Researcher: The target is cysteine methyltransferase from Gammaproteobacteria; the sequence may be one domain of it.
Target sequence: MALSLDLKRSIWQVVASIPVGRVATYGQIASMAGQPGRARWVGRLLSELPQATTLPWHRVVNASGQITNPHALIQIQRLALEGIKVNNARLSLKQHQWQP
Starting antibody Fv, heavy (H:) and light (L:) chains, each numbered sequentially: VH: EVQLQESGPSLVKPSQTLSLTCSVTGDSITSNMWSWIRKFPGNKLEYMGYILSGRGTGYHPSLKSRISITRDTSKNQYYLQLNSVTTEDTATYYCASNNLEVWGAGTTVTVSS VL: DIVLTQSPATLSVTPGDSVSLSCRASQSIFIELHWYQQKSHESPRLLIKYEFFQHSGIPSRFSGSGSGTDFTLSINSVETEDFGMYFCQQTATQPRTFGGGTKLEIK

Here is the predicted structure of the unmutated complex.
């Protein structure tokens, strides 16, 4: 099923709302965008973002706090600039997960 | 609530260094991204640069040779230094938080002999 | 540098009118267009981020739309406190740039 523009905008809005120094999981983003259970769709949509975007895709991680996207080194570097420590491609959700 | 306030000289002579301070209350300087913006006469806005919580900086390319943005965590302040000013640097200078969501009141700096 | 062209330069309206302010980018900037308001003797305030996301505390009469190069700020039923300058800003490409502004004034 193709993602509608309204669904894309909802997902983008939730991602744009993640504060500096906090992270969210793909499932958390999907649920907050009204699409519970659709974590895979969030991952696909974020992979399609323009290379130069300032939308904070780097603040999105999987359910275990692992960084699994193809741009992991860039993501780790951006998180470090925000004070988030990543060890072995994993960060602490307990310490850093956004709790809106 | 987060509040920002600029301070520094209102008059600077050409070729001197403009130094401004942004004092931050309601948030730690290390928990956010902090920016400097200026507004020229005629309502033209220019984004000058930023400093991140991890101390990384980014500067406008036209200012890169003359600009420095630094911070002092013990005072909860961050700073703008602009070297070798000319009359074209006359502007109102603002400090602002992440994504320009909160702005200081602004301070007008005139560069004149 | 990405040039943002705002039009019109001045828009004169009566309170209660609905208006649209235009911002055109010299190249595609995705949704990375933000809108600010600056009233006389005040600092700018953020209205809309990322094309259409209304910032917290901003009245619902403000909304945004766009198509990657052509962006619109809409104000439904202008109120007296809305008069002032409106600026767009892009964050897609360094340096980040602002438009030249639109002055919204009472007719």
């Amino acid at each position: 099923m193709a993602l509608s523009l309204d669904l894309k905008r909802s997902i983008w809005q939730v991602v744009a709302s993640i504060p500096v120094g906090r992270v969210a999981t793909y499932g958390q983003i999907a649920s907050m965008a009204g699409q519970p259970g659709r974590a895979r769709w969030v991952g696909r949509l974020l992979s399609e973002l323009p290379q130069a975007t300032t939308l904070p895709w780097h603040r999105v991680v999987n359910a275990s706090g692992q960084i699994t996207n193809p741009h992991a080194l860039i993501q780790i570097q951006r998180l470090a600039l925000e004070g988030i420590k990543v060890n072995n491609a994993r960060l602490s959700l307990k310490q850093h997960q956004w709790q809106p | 609530e987060v509040q920002l306030q600029e301070s520094g000289p209102s008059l600077v002579k050409p070729s001197q260094t403009l130094s401004l301070t942004c004092s931050v209350t309601g948030d730690s300087i290390t928990s956010n991204m902090w920016s400097w913006i200026r507004k020229f006469p005629g309502n033209k806005l220019e984004y000058m640069g930023y400093i991140l919580s991890g101390r990384g900086t980014g500067y406008h390319p036209s200012l890169k040779s003359r600009i420095s943005i630094t911070r002092d965590t013990s005072k909860n302040q961050y700073y703008l230094q602009l070297n070798s000013v000319t009359t074209e640097d006359t502007a109102t200078y603002y400090c602002a938080s992440n994504n320009l969501e909160v702005w200081g009141a602004g301070t007008t700096v005139t560069v004149s002999s | 540098d990405i040039v943002l062209t705002q039009s019109p330069a001045t828009l004169s309206v009566t309170p209660g009118d609905s208006v649209s302010l235009s911002c055109r980018a010299s190249q595609s900037i995705f949704i990375e267009l933000h809108w600010y308001q600056q009233k006389s003797h005040e600092s700018p305030r953020l209205l809309i981020k990322y094309e259409f996301f209304q910032h917290s505390g901003i009245p619902s009469r403000f909304s945004g739309s766009g198509s990657g190069t052509d962006f619109t700020l809409s104000i439904n039923s202008v109120e007296t406190e809305d008069f002032g300058m409106y600026f767009c800003q892009q964050t897609a490409t360094q340096p980040r740039t602002f438009g030249g502004g639109t002055k919204l004034e009472i007719k």
Both the complexes and the binding outcomes discussed here are computed from models of target and binder, not measured.

Researcher: Take the starting design as the first parent, meaning the best design so far. Does L:I31E, in CDR-L1, impair its binding to the target?

Modeller: Yes, binding is predicted to be badly impaired, so the parent stays. L:Ile31 packs on the target's Trp12, and the model finds no reliable placement for L:Glu31. A charged side chain is probably a poor substitute for a greasy one against that aromatic ring.

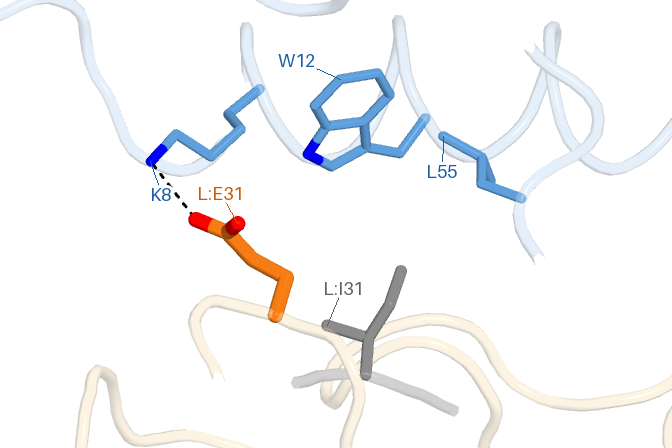
L:I31E, with the old side chain in gray, the new one in orange and the target's Lys8, Trp12 and Leu55 in blue. Here and below, any dashes link polar atoms that lie close in one sampled model; some don't hold up in repeat predictions, and the text doesn't count them.

Researcher: Characterise the effect of H:G54S, in CDR-H2, on binding to the target.

Modeller: Unfavourable: binding is predicted to suffer, and the parent is kept. H:Gly54 pairs backbone to backbone with the target's Leu81 through a hydrogen bond. In the mutant, the H:Ser54 side chain bonds to the Leu81 backbone instead and packs on that residue. The likely problem is that even a small side chain is unwelcome where glycine has none.

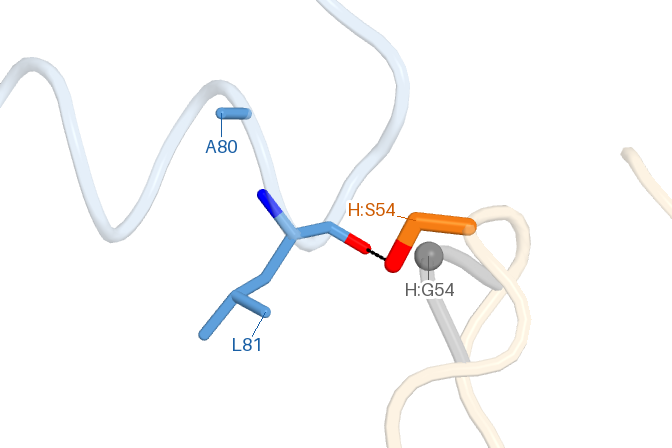
H:G54S beside the target's Ala80 and Leu81.

Researcher: How would binding shift if the parent took on L:E32D, in CDR-L1?

Modeller: It would probably strengthen, and this mutant becomes the new parent. L:Asp32 keeps the hydrogen bonds that L:Glu32 makes to the target's Thr53 and Thr54 side chains and to the Thr54 backbone. It still packs on Thr53, though no longer on Thr54. Nearby, L:Phe30 gains packing on Thr53, while L:Tyr50 loses a hydrogen bond to the Thr54 side chain. The shorter acid may simply fit better while keeping its charge.

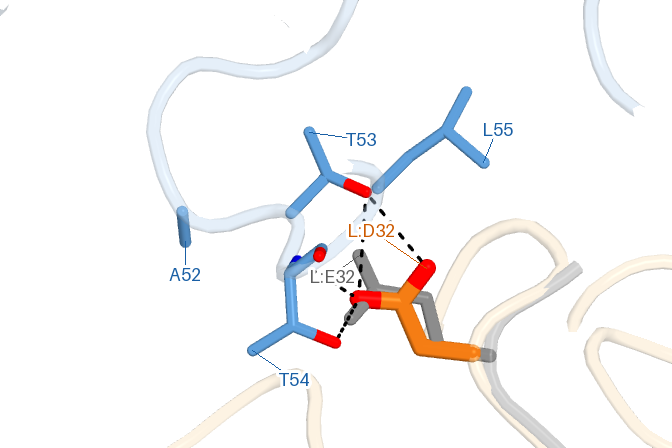
L:E32D beside the target's Ala52, Thr53, Thr54 and Leu55.

Researcher: Explain what H:G54N does to the binding of this new parent.

Modeller: It is predicted to impair binding, so L:Asp32 stays and H:Asn54 does not. The backbone-to-backbone hydrogen bond with the target's Leu81 disappears, leaving only packing on that residue. As with serine, the added side chain seems to cost more than its contact returns.

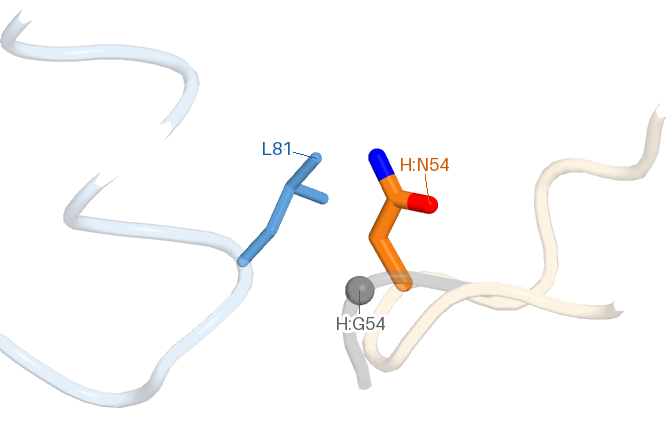
H:G54N, with the old binder laid onto the new pose, and the target's Leu81.

Researcher: Is it true that L:D32Q would leave binding to the target unaffected?

Modeller: No, binding is expected to drop sharply, and the parent is unchanged. L:Asp32 holds Thr53 and Thr54 of the target by hydrogen bonds, whereas L:Gln32 has no trustworthy position in the model. Glutamine is polar but uncharged, so the negative charge probably matters here.

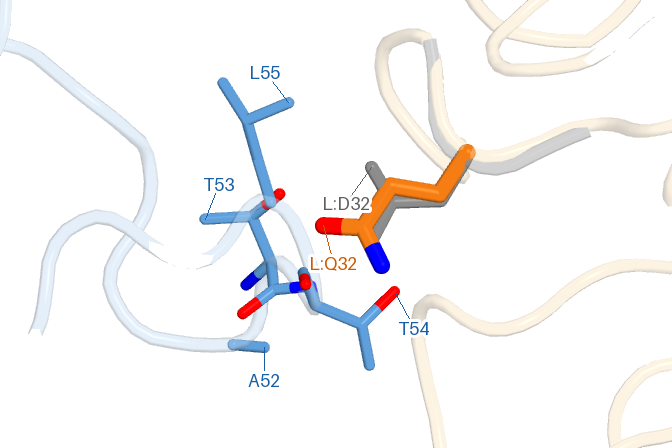
L:D32Q, laid onto the earlier design's pose, with the target's Ala52, Thr53, Thr54 and Leu55.

Researcher: Does the mutant carrying both L:F30L, in CDR-L1, and L:K49P, in the framework, bind the target more tightly than the parent does?

Modeller: No, it is predicted to bind far less tightly, and neither edit is kept. L:Phe30 packs on the target's Trp12, Leu49, Pro50 and Thr53; L:Lys49 only grazes Ala16. Neither replacement is placed with confidence. Losing the aromatic ring at position 30 may contribute, but this pair cannot separate the two edits.

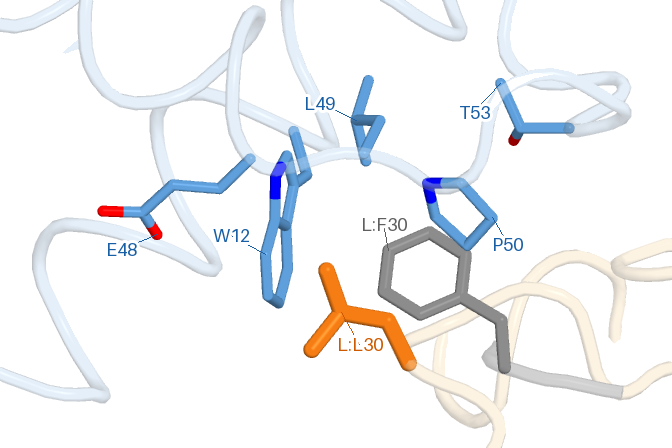
L:F30L beside the target's Trp12, Glu48, Leu49, Pro50 and Thr53.

Researcher: Does L:F52L, in CDR-L2, impair binding of the parent to the target?

Modeller: Yes, severely, according to the prediction; the parent stands. L:Phe52 packs on the target's Arg9 and Trp12, while L:Leu52 reaches only Arg9. Leucine is still hydrophobic, so the missing aromatic ring is the likelier reason.

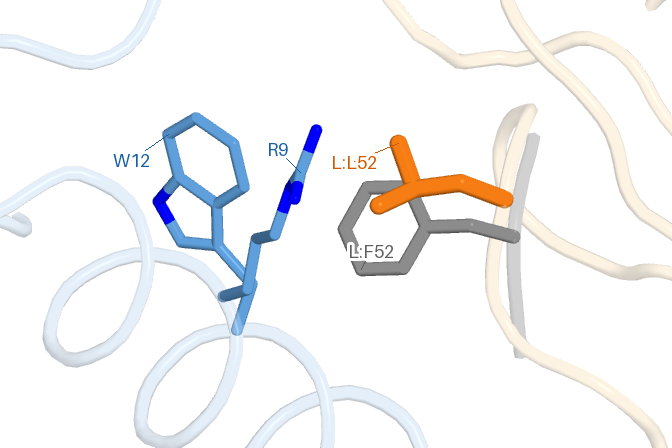
L:F52L beside the target's Arg9 and Trp12.

Researcher: Characterise the effect of L:I31W on binding to the target.

Modeller: Strongly unfavourable in the prediction, so L:Ile31 remains. Its packing on the target's Trp12 gives way to a tryptophan that the model cannot place confidently. Glutamate fails here too, but tryptophan is not charged; its bulk is the more plausible fault.

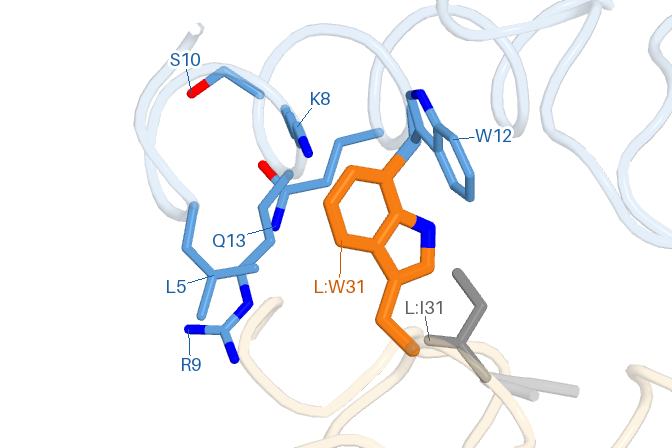
L:I31W beside the target's Leu5, Lys8, Arg9, Ser10, Trp12 and Gln13.

Researcher: How would binding shift if the parent took on L:T91N, in CDR-L3?

Modeller: It would likely weaken, and the parent is retained. L:Thr91 both packs on the target's Thr54 and hydrogen-bonds to it; L:Asn91 keeps only the packing. L:Asp32 also loses its hydrogen bond to the Thr54 side chain. Asparagine is polar as well, so its larger size may be what disturbs this spot.

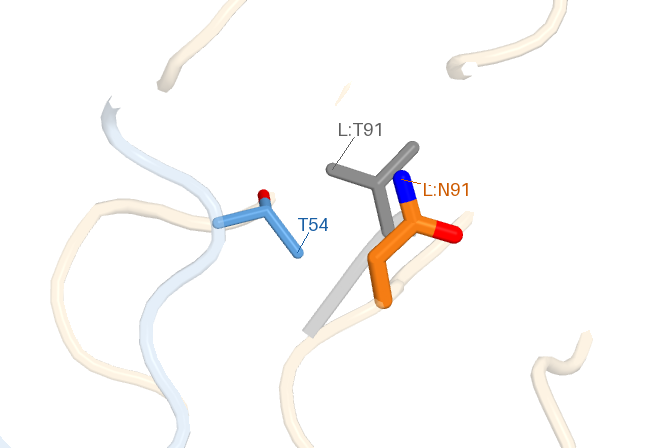
L:T91N beside the target's Thr54.

Researcher: Explain what L:F53Y, in CDR-L2, does to the binding of the parent.

Modeller: It is predicted to impair binding, so L:Phe53 stays for now. That residue packs on the target's Arg9, Trp12 and Gln13. L:Tyr53 packs on Leu5 and Lys8 instead and hydrogen-bonds to Trp12 and Glu48, while L:Asp32 loses its bond to the Thr54 side chain. The extra polar group may draw the ring towards less useful partners.

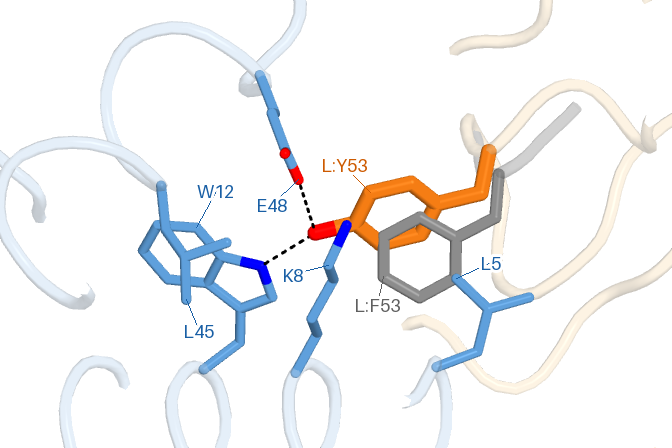
L:F53Y, with the old binder laid onto the new pose, and the target's Leu5, Lys8, Trp12, Leu45 and Glu48.

Researcher: Is it true that H:S53G, in CDR-H2, would leave binding to the target unaffected?

Modeller: Yes, essentially unaffected in the prediction; with nothing gained, the parent keeps H:Ser53. Its side chain hydrogen-bonds to the backbone of the target's Glu82, whereas H:Gly53 has only marginal contact with Leu81 and Glu82. That hydrogen bond therefore seems to add little.

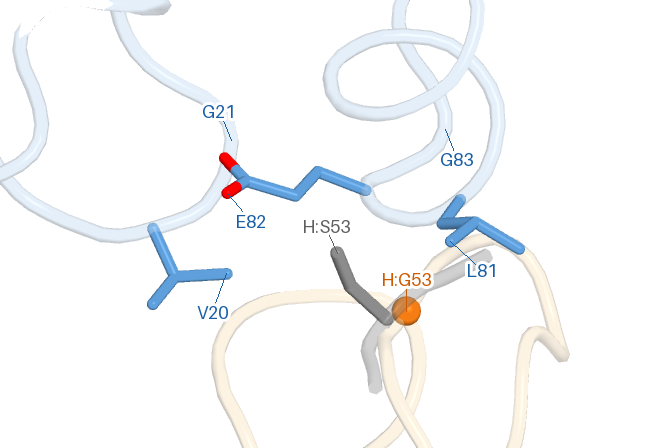
H:S53G beside the target's Val20, Gly21, Leu81, Glu82 and Gly83.

Researcher: Does the mutant with L:Y50R, in CDR-L2, and L:T91R, in CDR-L3, bind the target more tightly than the parent does?

Modeller: No, far less tightly by prediction, and both edits are dropped. L:Tyr50 packs on the target's Ala16, Thr54 and Leu55 and hydrogen-bonds to the Thr54 backbone; L:Thr91 packs on and hydrogen-bonds to Thr54. Neither arginine has a confident position. Two long, charged side chains probably suit this region poorly, though either could be the main culprit.

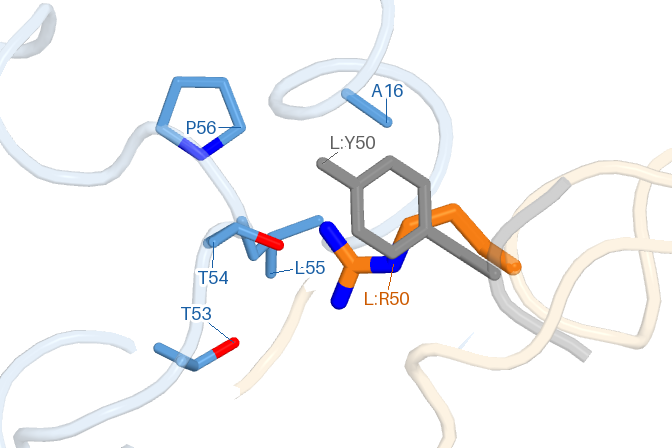
L:Y50R, laid onto the earlier design's pose, with the target's Ala16, Thr53, Thr54, Leu55 and Pro56.

Researcher: Does combining H:G54N with L:D32S impair binding of the parent to the target?

Modeller: Yes, greatly, in the prediction, so the parent carries on. At stake are the backbone hydrogen bond from H:Gly54 to the target's Leu81 and the L:Asp32 bonds to Thr53 and Thr54; the model places neither new residue reliably. H:G54N is already unfavourable alone. L:D32S has no test of its own, but it removes the negative charge, which may add to the loss.

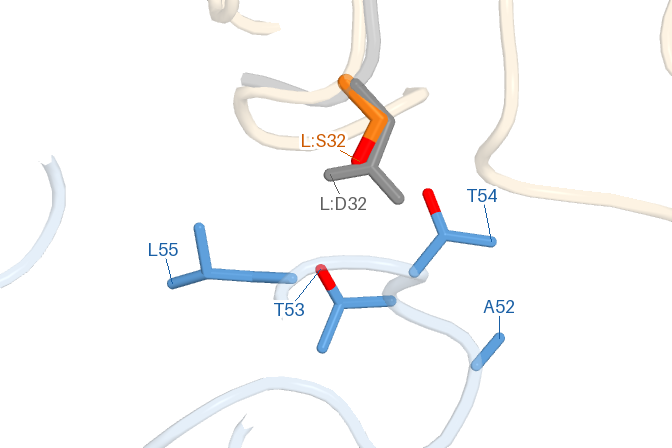
L:D32S, laid onto the earlier design's pose, with the target's Ala52, Thr53, Thr54 and Leu55.

Researcher: Characterise the effect of L:F53I on binding to the target.

Modeller: Favourable: binding is predicted to improve, and L:Ile53 enters the new parent. The contacts do not explain why. L:Phe53 packs on the target's Arg9, Trp12 and Gln13, and L:Ile53 on Gln13 alone. Perhaps a smaller hydrophobic residue is simply easier to accommodate here.

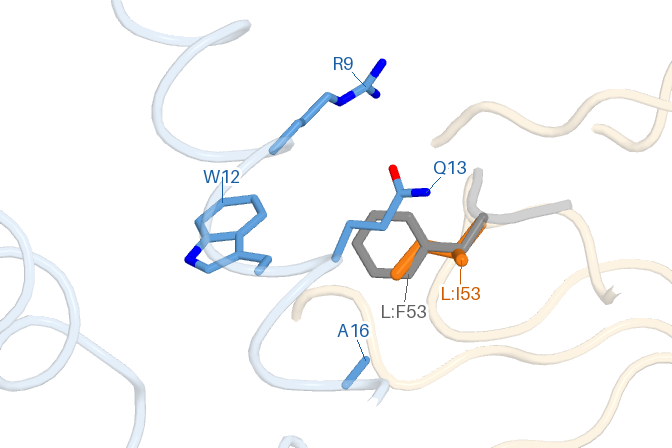
L:F53I beside the target's Arg9, Trp12, Gln13 and Ala16.

Researcher: How would binding shift if this parent took on L:F30I?

Modeller: It would probably weaken a great deal, so L:Phe30 stays. L:Ile30 still packs on the target's Trp12, Leu49 and Pro50 but loses Thr53. Elsewhere, L:Ile31 gains packing on Leu55, and L:Tyr50 gains hydrogen bonds to the Thr54 side chain and the Leu55 backbone. These contacts do not account for so large a drop; the lost aromatic ring is a possible reason.

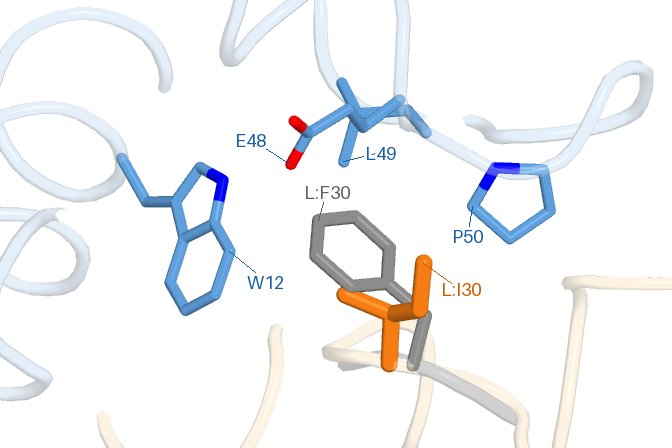
L:F30I, with the old binder laid onto the new pose, and the target's Trp12, Glu48, Leu49 and Pro50.

Researcher: Explain what H:L52Y, in CDR-H2, and L:A92F, in CDR-L3, together do to the binding of the parent.

Modeller: Together they are predicted to enhance binding, and both pass into the new parent. H:Leu52 packs on the target's Leu81; H:Tyr52 covers Leu81 and Glu82. L:Ala92 scarcely meets Ala52, whereas L:Phe92 packs on Pro50, Ala52 and Thr53. L:Tyr50 also regains its hydrogen bond to the Thr54 side chain. Larger aromatic side chains plausibly bury more surface, but the credit cannot be divided between the edits.

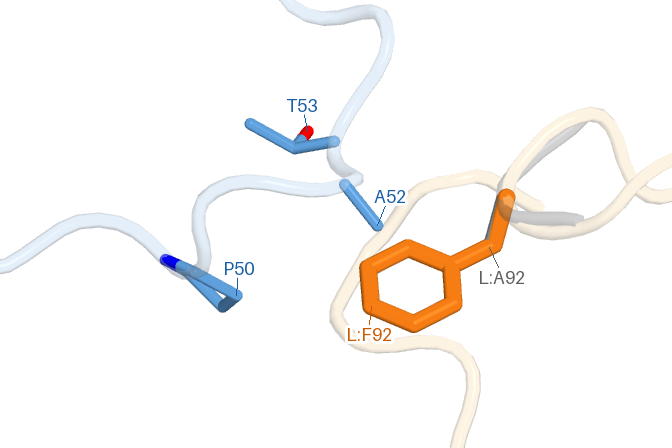
L:A92F beside the target's Pro50, Ala52 and Thr53.

Researcher: Is it true that L:I53W would leave binding to the target unaffected?

Modeller: No, binding is expected to drop, and L:Ile53 is kept. L:Trp53 packs on the target's Trp12, Gln13 and Ala16, against Gln13 alone for isoleucine. Yet H:Asn98, in CDR-H3, loses its packing on Val20. Tryptophan's bulk may cost more than its added contacts give.

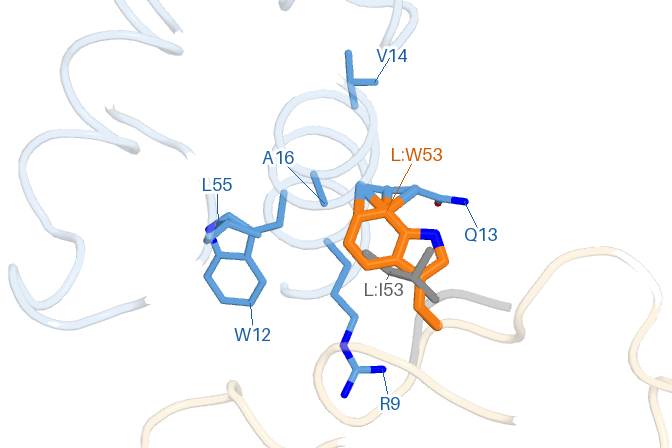
L:I53W beside the target's Arg9, Trp12, Gln13, Val14, Ala16 and Leu55.

Researcher: Does the mutant with L:D32F and L:T91L bind the target more tightly than the parent does?

Modeller: No, far less tightly in the prediction, and the parent is unchanged. L:Asp32 and L:Thr91 both hydrogen-bond to the target's Thr54, and neither hydrophobic replacement is confidently placed. Greasy side chains cannot replace those polar bonds, though the pair leaves each edit's share unknown.

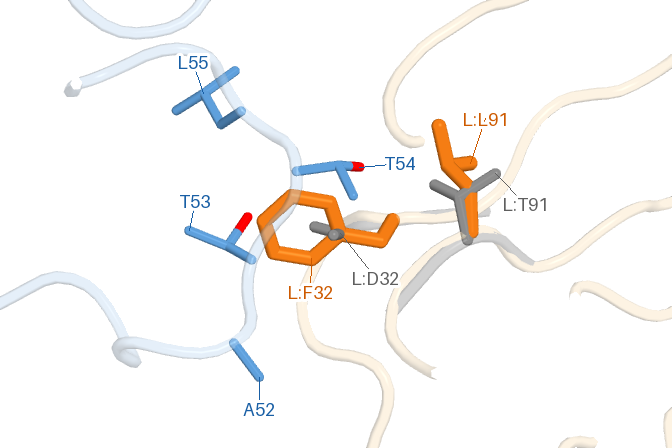
L:D32F and L:T91L, laid onto the earlier design's pose, with the target's Ala52, Thr53, Thr54 and Leu55.

Researcher: Which design is best overall?

Modeller: The last parent, which combines H:L52Y, L:E32D, L:F53I and L:A92F. It is predicted to bind far better than the starting design, and its modelled interface is confident.
Final design: VH: EVQLQESGPSLVKPSQTLSLTCSVTGDSITSNMWSWIRKFPGNKLEYMGYIYSGRGTGYHPSLKSRISITRDTSKNQYYLQLNSVTTEDTATYYCASNNLEVWGAGTTVTVSS VL: DIVLTQSPATLSVTPGDSVSLSCRASQSIFIDLHWYQQKSHESPRLLIKYEFIQHSGIPSRFSGSGSGTDFTLSINSVETEDFGMYFCQQTFTQPRTFGGGTKLEIK

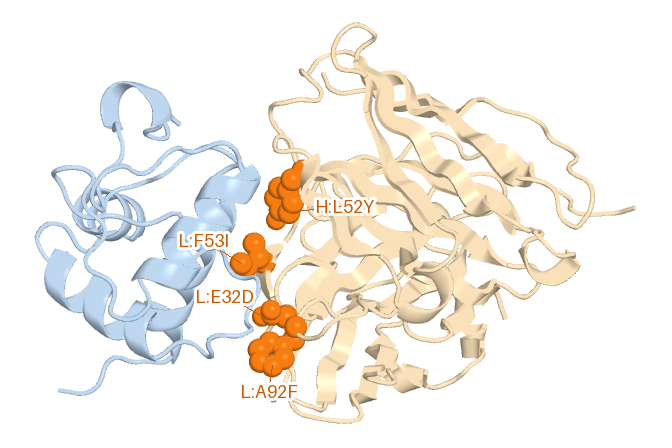
The whole final complex, target in pale blue and binder in pale orange, with the side chains that differ from the start as orange spheres.

Researcher: What does this target want from a binder?

Modeller: The predictions favor a mostly light-chain interface. Around the target's Trp12, they favor phenylalanine at L:52, where leucine does badly, and at L:30, where isoleucine does badly. L:31 wants a mid-sized hydrophobic residue, neither charged nor as bulky as tryptophan. At L:53, isoleucine is favored over phenylalanine, and tyrosine and tryptophan are best avoided.

Around Thr53 and Thr54, L:32 needs an acid, with aspartate preferred to glutamate; every uncharged replacement fares far worse, though serine and phenylalanine are tried only alongside other edits. L:Thr91 is worth keeping, since asparagine weakens binding. L:Tyr50 also looks worth keeping, but its only test is paired with an edit at L:91.

On the heavy chain, H:54 should stay glycine, while H:53 tolerates either serine or glycine. Aromatic residues at H:52, against Leu81 and Glu82, and at L:92, against Pro50, Ala52 and Thr53, are favored as a pair; which matters more remains open.